Designing a minibinder for an exposed strand of FabZ

An exposed β-strand poses two chemical problems at once: its backbone needs hydrogen-bond partners, while the side chains around it mix greasy surfaces with charges that are costly to bury. Here a 92-residue minibinder faces such a site on FabZ, a 3-hydroxyacyl-[acyl-carrier-protein] dehydratase from Gammaproteobacteria.

Target sequence: MPKEKVAFDIEAIKRRLPHRYPFLLVDRILESTISKAVGMKNVTINEPFFQGHFPGESIMPGALVAEAMAQTSAFIGGPEPTDAVDTSPRRVFLSGINVKFKRPVIPGDTLRIEVEMLKSLGALVRCKGVCTVNGEIVAQGELTLAEVPE

Starting binder: GRRRASTREFTVEIFDDVPMTLKLAVDDDGEYTETMNLFDSDDPDDQDEAFEKLMALAEERLGEDASEEERTEFVAELAEEAHEEFMELAMR

In silico complex, binder last:
Amino acid sequence: MPKEKVAFDIEAIKRRLPHRYPFLLVDRILESTISKAVGMKNVTINEPFFQGHFPGESIMPGALVAEAMAQTSAFIGGPEPTDAVDTSPRRVFLSGINVKFKRPVIPGDTLRIEVEMLKSLGALVRCKGVCTVNGEIVAQGELTLAEVPE
Amino acid sequence: GRRRASTREFTVEIFDDVPMTLKLAVDDDGEYTETMNLFDSDDPDDQDEAFEKLMALAEERLGEDASEEERTEFVAELAEEAHEEFMELAMR
């Protein structure tokens, strides 16, 4: 039996999100329900954003942690689109955030990214997000996102 | 006293007249927060009001005959601009 089963592997993720290297941040979607999604990212030394952030100390920018939450939010709604006739990839843009960062995210970390929909208003979705590394919270807060088909 | 708390705040206007505020703050306990909002809406409840202001702006710019698709694309373009500004400012 395959281990560690995923709701969306990377090829399924690429079918729903238009993002590609180096902007696609989510490696796997572990859970996807009507109101919640859980994503996963391995943070490696090879990430392009470590080239400038920072010389001498590799720290994942908080803005990119928030971006990973936004990308994960595209998977709220379950593994199969209900009645969805829209098969095009979705664009997801942050239009508001309020996120607290409890500790740096560094190479070697595996981010577990949980996002839960609180409310939707047309193209805008308000979510609660929590990121953990080894079971400890590294970031948490709220996001407002615009989600539209490409 | 000692000064471990700090705040950096940026306000820019996107689409000519939509204020976007980014606040980067470290509190006395060393906890770092990033906040970005439109129309100076710091409170989550105020973000619903920001949405209504976006819809009113879309109607002003596109006219009241604009389709739902046209309004959605306007909001998406504004959100994309806000997103790009957020990334530029927050990663400095």

Every structure and effect described here is predicted, and none is measured. The binder's third strand pairs with target I97, V99 and F101. Its first helix lies against target L121, L124 and R126, and its second crosses target F93 and L94 to reach A63 and E67. Each candidate derives from the parent, the best design so far, and its substitutions carry forward only if it scores above that parent. Substitutions are always in the binder.

1. Y32L, T35M, A79N and E80S together give a large predicted loss. In the parent, binder Y32 rests on target F101, binder T35 touches target N98, and binder E80 forms a salt bridge with target R91, while binder A79 only grazes the surface. The candidate has no reliable bound model, so the damage cannot be assigned to any one change.

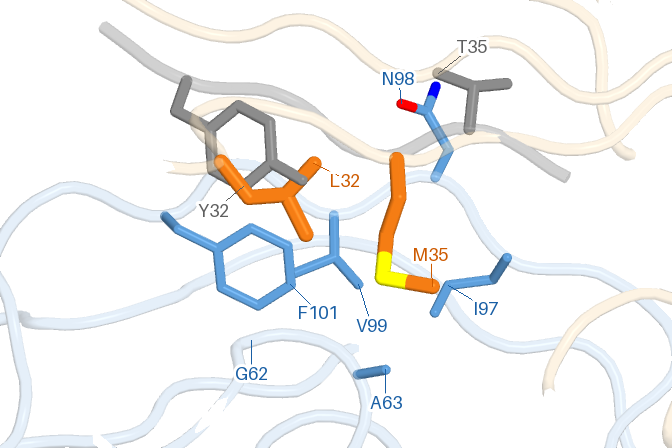
T35M and Y32L near target N98, V99 and F101, with old side chains in gray, new ones in orange and target residues in blue. The close-ups each come from a single predicted structure, whose polar contacts are dashed; the text follows the consensus of the predictions, so the two can differ.

2. D48R scores far below the parent. The aspartate, on the first helix, makes a salt bridge with target R126. Reversing its charge probably turns attraction into repulsion, although no trustworthy pose emerges to show this.

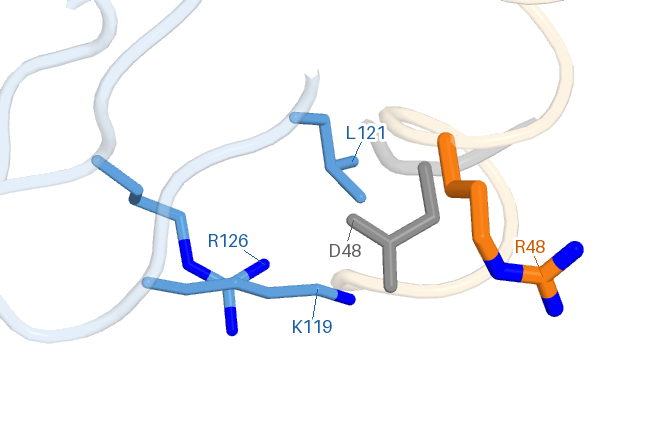
D48R laid onto the parent's pose, beside target K119, L121 and R126.

3. E34S is predicted to bind worse. Serine keeps this strand position's backbone hydrogen bond to target V99 and its contact with target F101, but no longer reaches target G62. Binder M87 and M91 also lose their contacts with target A63 and P61, respectively. Side-chain reach seems to matter even when strand pairing survives.

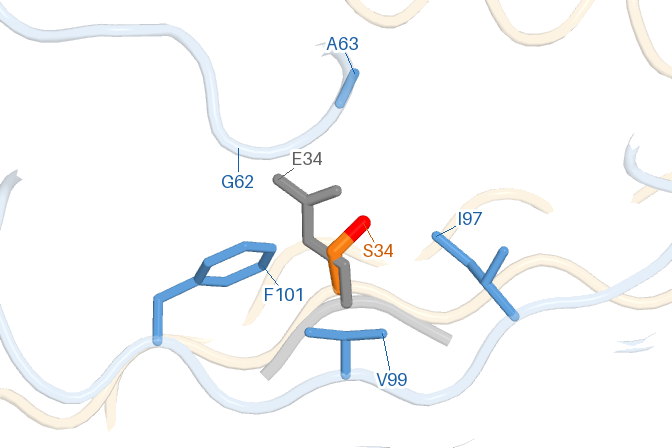
E34S among target G62, A63, V99 and F101.

4. E34D is predicted to diminish binding sharply. Aspartate keeps the charge but is one methylene shorter, and the binder can no longer be placed with confidence. Charge alone appears insufficient here. Why aspartate fares worse than the still smaller serine is unresolved.

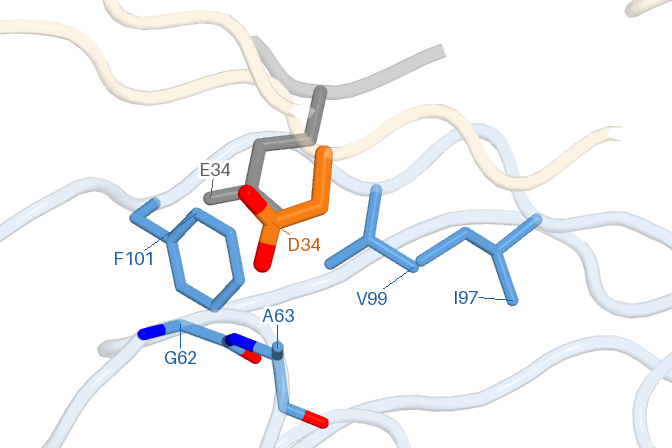
E34D with target G62, I97, V99 and F101.

5. Combining Y32R, L38I, E73D and A90L brings a predicted loss. Binder R32 keeps the tyrosine's backbone bond and packing with target F101. Binder I38 gains a backbone bond to target S95, binder L90 settles against target A63, and position 73 still lacks a steady partner. These apparently favorable contacts do not explain the result.

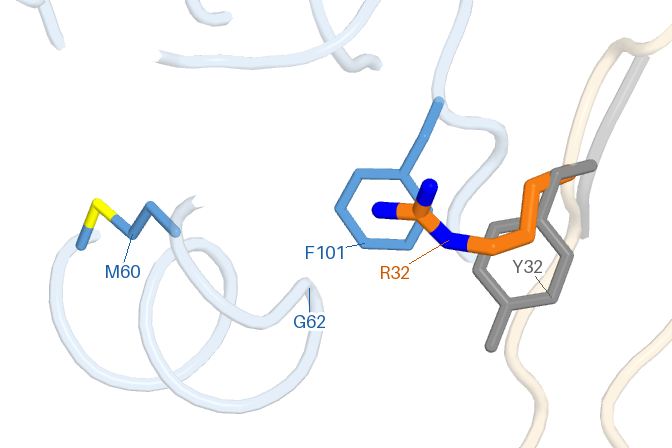
Y32R beside target M60, G62 and F101.

6. With E31Y, Y32F, E34D and E80L, the candidate scores far below the parent. It has no dependable pose, and it removes the acids that paired with target K102 and R91. E34D causes a large predicted loss alone, so little can be learned about its companions.

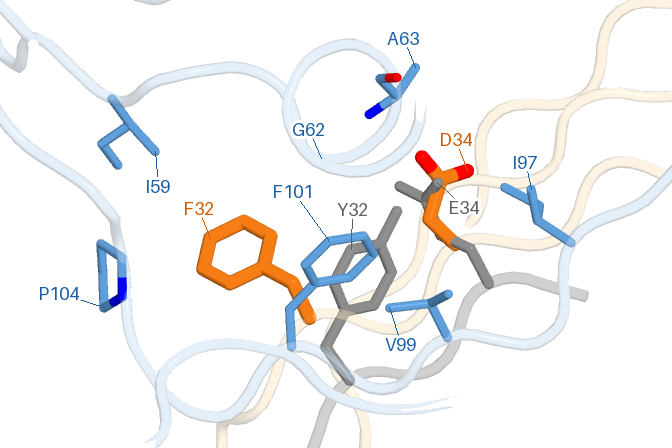
E34D and Y32F near target G62, V99, F101 and P104.

7. M36V is predicted to bind much worse. The methionine lies across target L94, S95 and G96 while its backbone pairs with target I97. Short, branched valine may be unable to cover that stretch, though the modelled complex is too uncertain to confirm it.

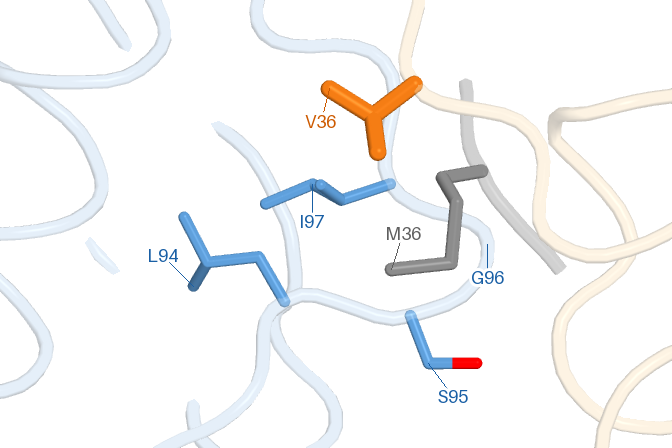
M36V against target L94, S95, G96 and I97.

8. A90K produces a large predicted loss. The alanine, at the end of the second helix, just brushes target A63, and the lysine version finds no convincing placement. A long, charged side chain may be hard to accommodate beside this mostly nonpolar patch.

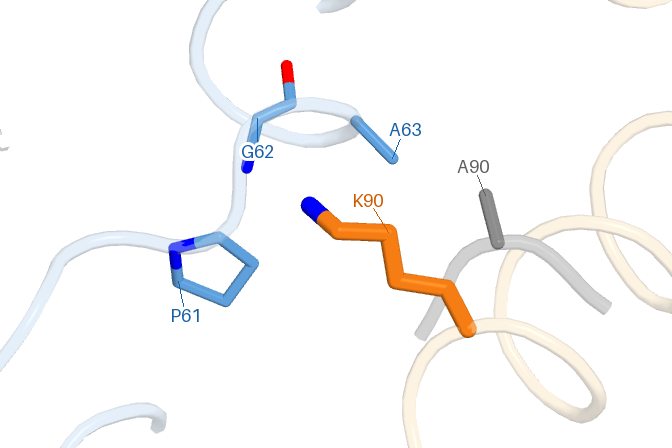
A90K near target P61, G62 and A63.

9. E73P is predicted to diminish binding greatly. The glutamate has no steady target contact in the parent, yet replacing it leaves no reliable complex. Proline lacks a backbone NH and may distort the second helix, which holds several interface residues in place.

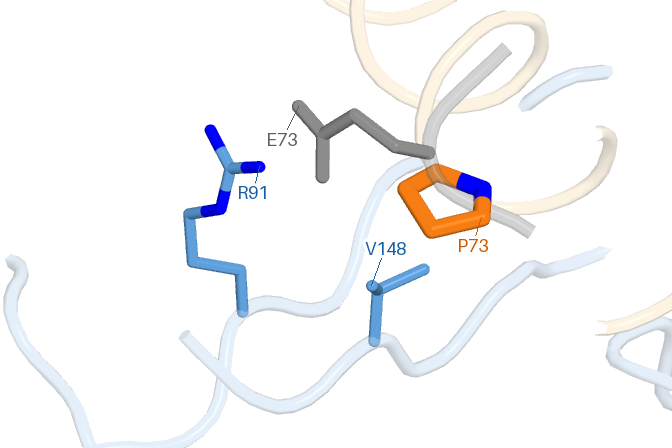
E73P with target R91 and V148.

10. E34L, P44G, E80L and A90V leave predicted binding about unchanged. Binder L34 keeps the strand pairing and meets target A63 and I97, while binder V90 contacts target A63 and L64. The backbone bond from position 44 to target R126 disappears, as does the salt bridge from position 80 to target R91. New nonpolar packing may offset the lost polar contacts, and the parent stays.

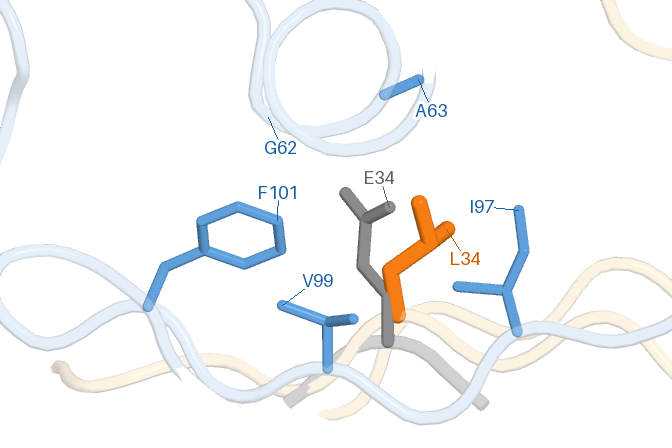
E34L among target A63, I97, V99 and F101.

11. Q47F is predicted to boost binding greatly. On the first helix, glutamine offered a hydrogen bond to target T144. Phenylalanine instead nestles among target K119, S120, L121, L124, V125, R126 and T144. The ring probably benefits from covering the leucines and the hydrocarbon stems of the basic residues. Nearby, binder D48 switches its salt bridge from target R126 to K119, and elsewhere binder D27 gains one with target K100. This candidate becomes the parent.

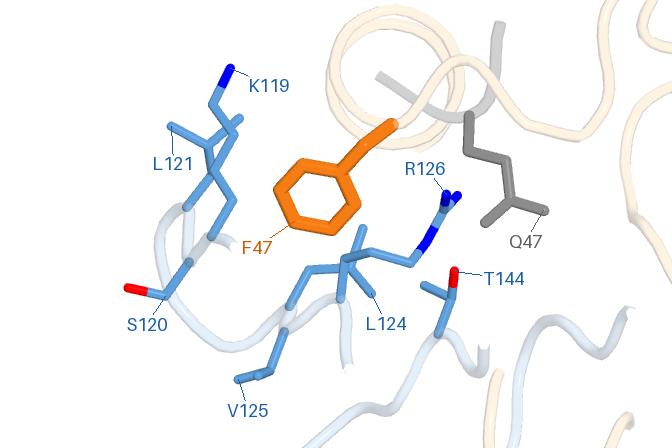
Q47F with target K119, L121, L124, R126 and T144.

12. Y32R, L38T, D48P and F86L score far below the new parent. No credible pose remains. Proline removes the salt bridge to target K119 and may disturb the first helix, while leucine replaces a ring that covered target A63, L94 and I97. Either could contribute, as could the two strand substitutions.

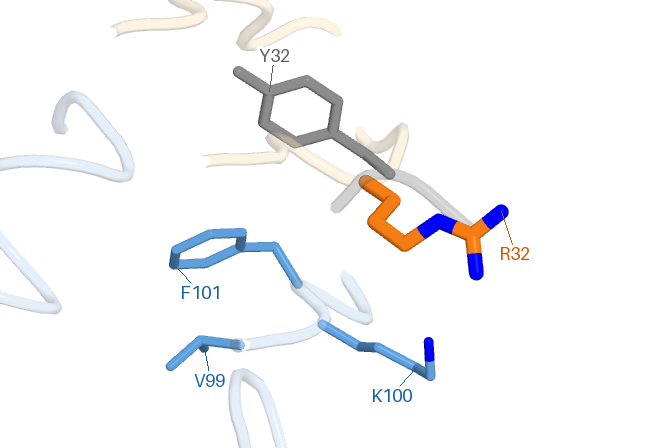
Y32R beside target V99, K100 and F101.

13. P44A makes essentially no predicted difference. In this parent the loop proline only skims target R126, and alanine does the same. The proline ring seems dispensable, but the substitution is not carried forward.

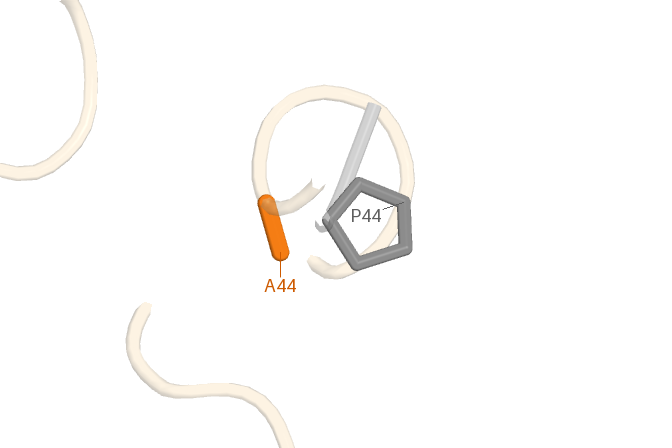
P44A, with no target residue close enough to be drawn.

14. R3Y, E34F, A79V and A82H add up to a large predicted loss. Binder R3 gives up a salt bridge with target E57. At position 34, phenylalanine touches target A63, I97 and F101 but cannot make the glutamate's hydrogen bond to the A63 backbone. Binder V79 gains packing on target F93, S95 and A146, while binder H82 stays peripheral. The lost polar contacts may outweigh the added packing, but no substitution is isolated.

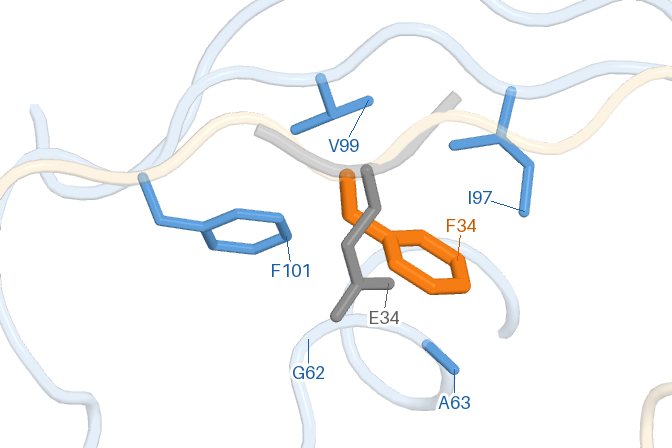
E34F among target G62, A63, I97 and F101.

15. The set M36L, D45S, D48N and E80L is predicted to bind much worse. Binder L36 still pairs with the target strand. However, binder S45 loses a backbone bond to target R126, binder N48 loses the salt bridge to target K119, and position 80 moves from target F93 to V148. Binder H83 also releases target E67, suggesting a broader shift of the interface.

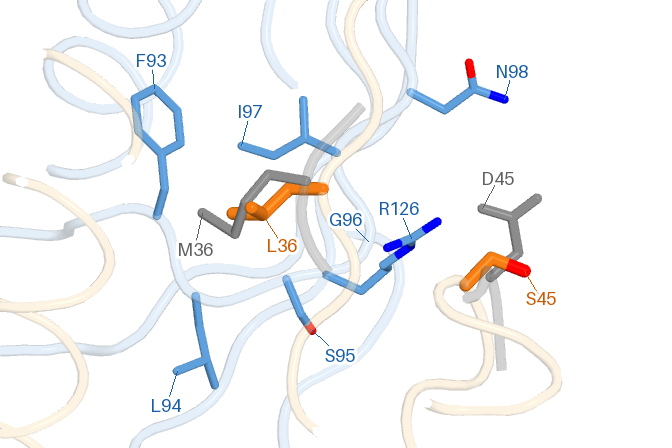
M36L and D45S near target S95, G96, I97 and R126.

16. E80L alone scores far below the parent. Leucine touches target F93 just as glutamate does, so the local contacts offer no explanation. The losses lie farther away, between binder D27, T35 and M36 and target K100, N98 and I97, respectively. Since candidate 10 tolerates E80L, its cost apparently depends on the surrounding sequence.

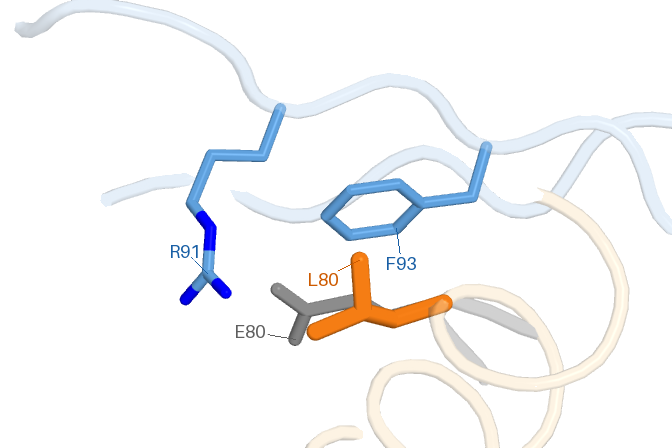
E80L beside target R91 and F93.

17. D27T, E34L, D45G and F47Q are predicted to diminish binding severely. Glutamine recovers its hydrogen bond to target T144 but abandons target L121 and L124. The other changes remove the salt bridge to target K100 and hydrogen bonds to target A63 and R126. Given candidate 11, losing the ring is probably a major part of the cost.

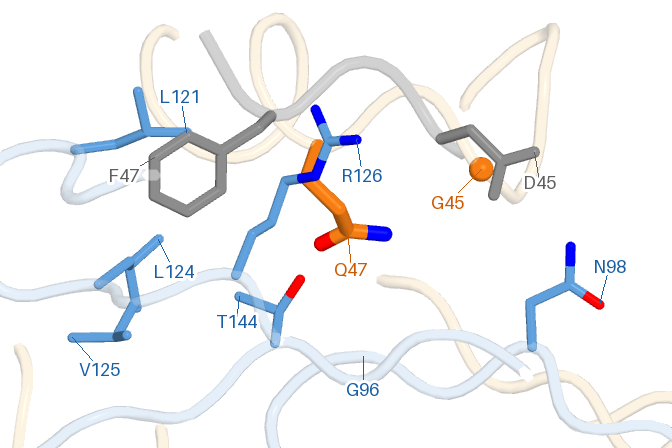
F47Q and D45G with target N98, L121, L124, R126 and T144.

18. A50N, L54M, T72N and A79S yield a predicted gain. Binder N72 trades threonine's contact with target V148 for packing on target A123 and a hydrogen bond to its backbone. Binder M54 keeps the contact with target L124, binder S79 still only grazes the surface, and binder N50 has no steady partner. The new hydrogen bond is a plausible cause, but the four substitutions are untested separately, and all are kept.

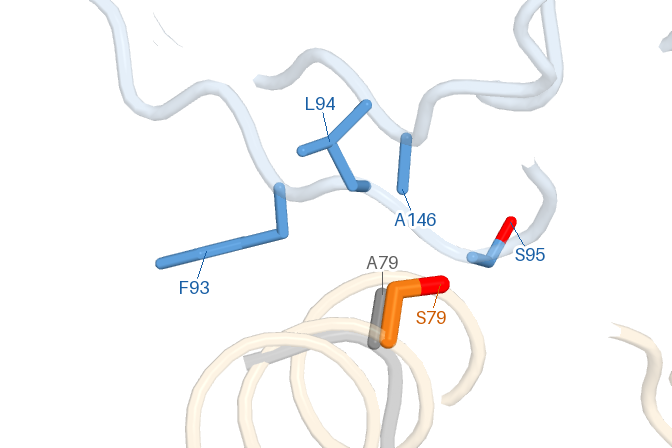
A79S near target F93, L94, S95 and A146.

Candidate 18 is the best design overall. It carries Q47F, A50N, L54M, T72N and A79S, has a confidently modelled interface, and is predicted to bind far better than the start.

Final binder: GRRRASTREFTVEIFDDVPMTLKLAVDDDGEYTETMNLFDSDDPDDFDENFEKMMALAEERLGEDASEEERNEFVAELSEEAHEEFMELAMR

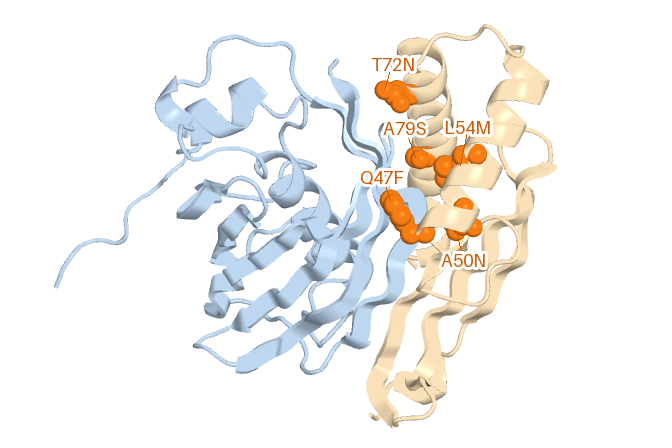
The whole final complex, with the target in pale blue, the binder in pale orange and side chains that differ from the start as orange spheres.

The predictions favor a binder whose strand pairs with target F101, V99 and I97 through positions 32, 34 and 36. Side chains with reach suit this strand: glutamate at 34, with leucine tolerated in one combination, and methionine at 36. The clearest gain comes from an aromatic ring at binder position 47, which joins F51 and M54 around target L121 and L124. On the second helix, the favored design has N72 bonding to the backbone of target A123, H83 bonding to target E67 and L94, and nonpolar F86 and M87 covering target A63, although none of these is tested alone. Binder acids at 27, 31, 48 and 73 meet target K100, K102, K119 and R91, respectively.

The predictions argue against short side chains at binder positions 34 and 36, positive charge at 48 or 90, proline at 73, and leucine at 80 once F47 is present. They favor adding nonpolar bulk where the target offers a matching patch, while preserving the strand pairing and the acidic rim around it.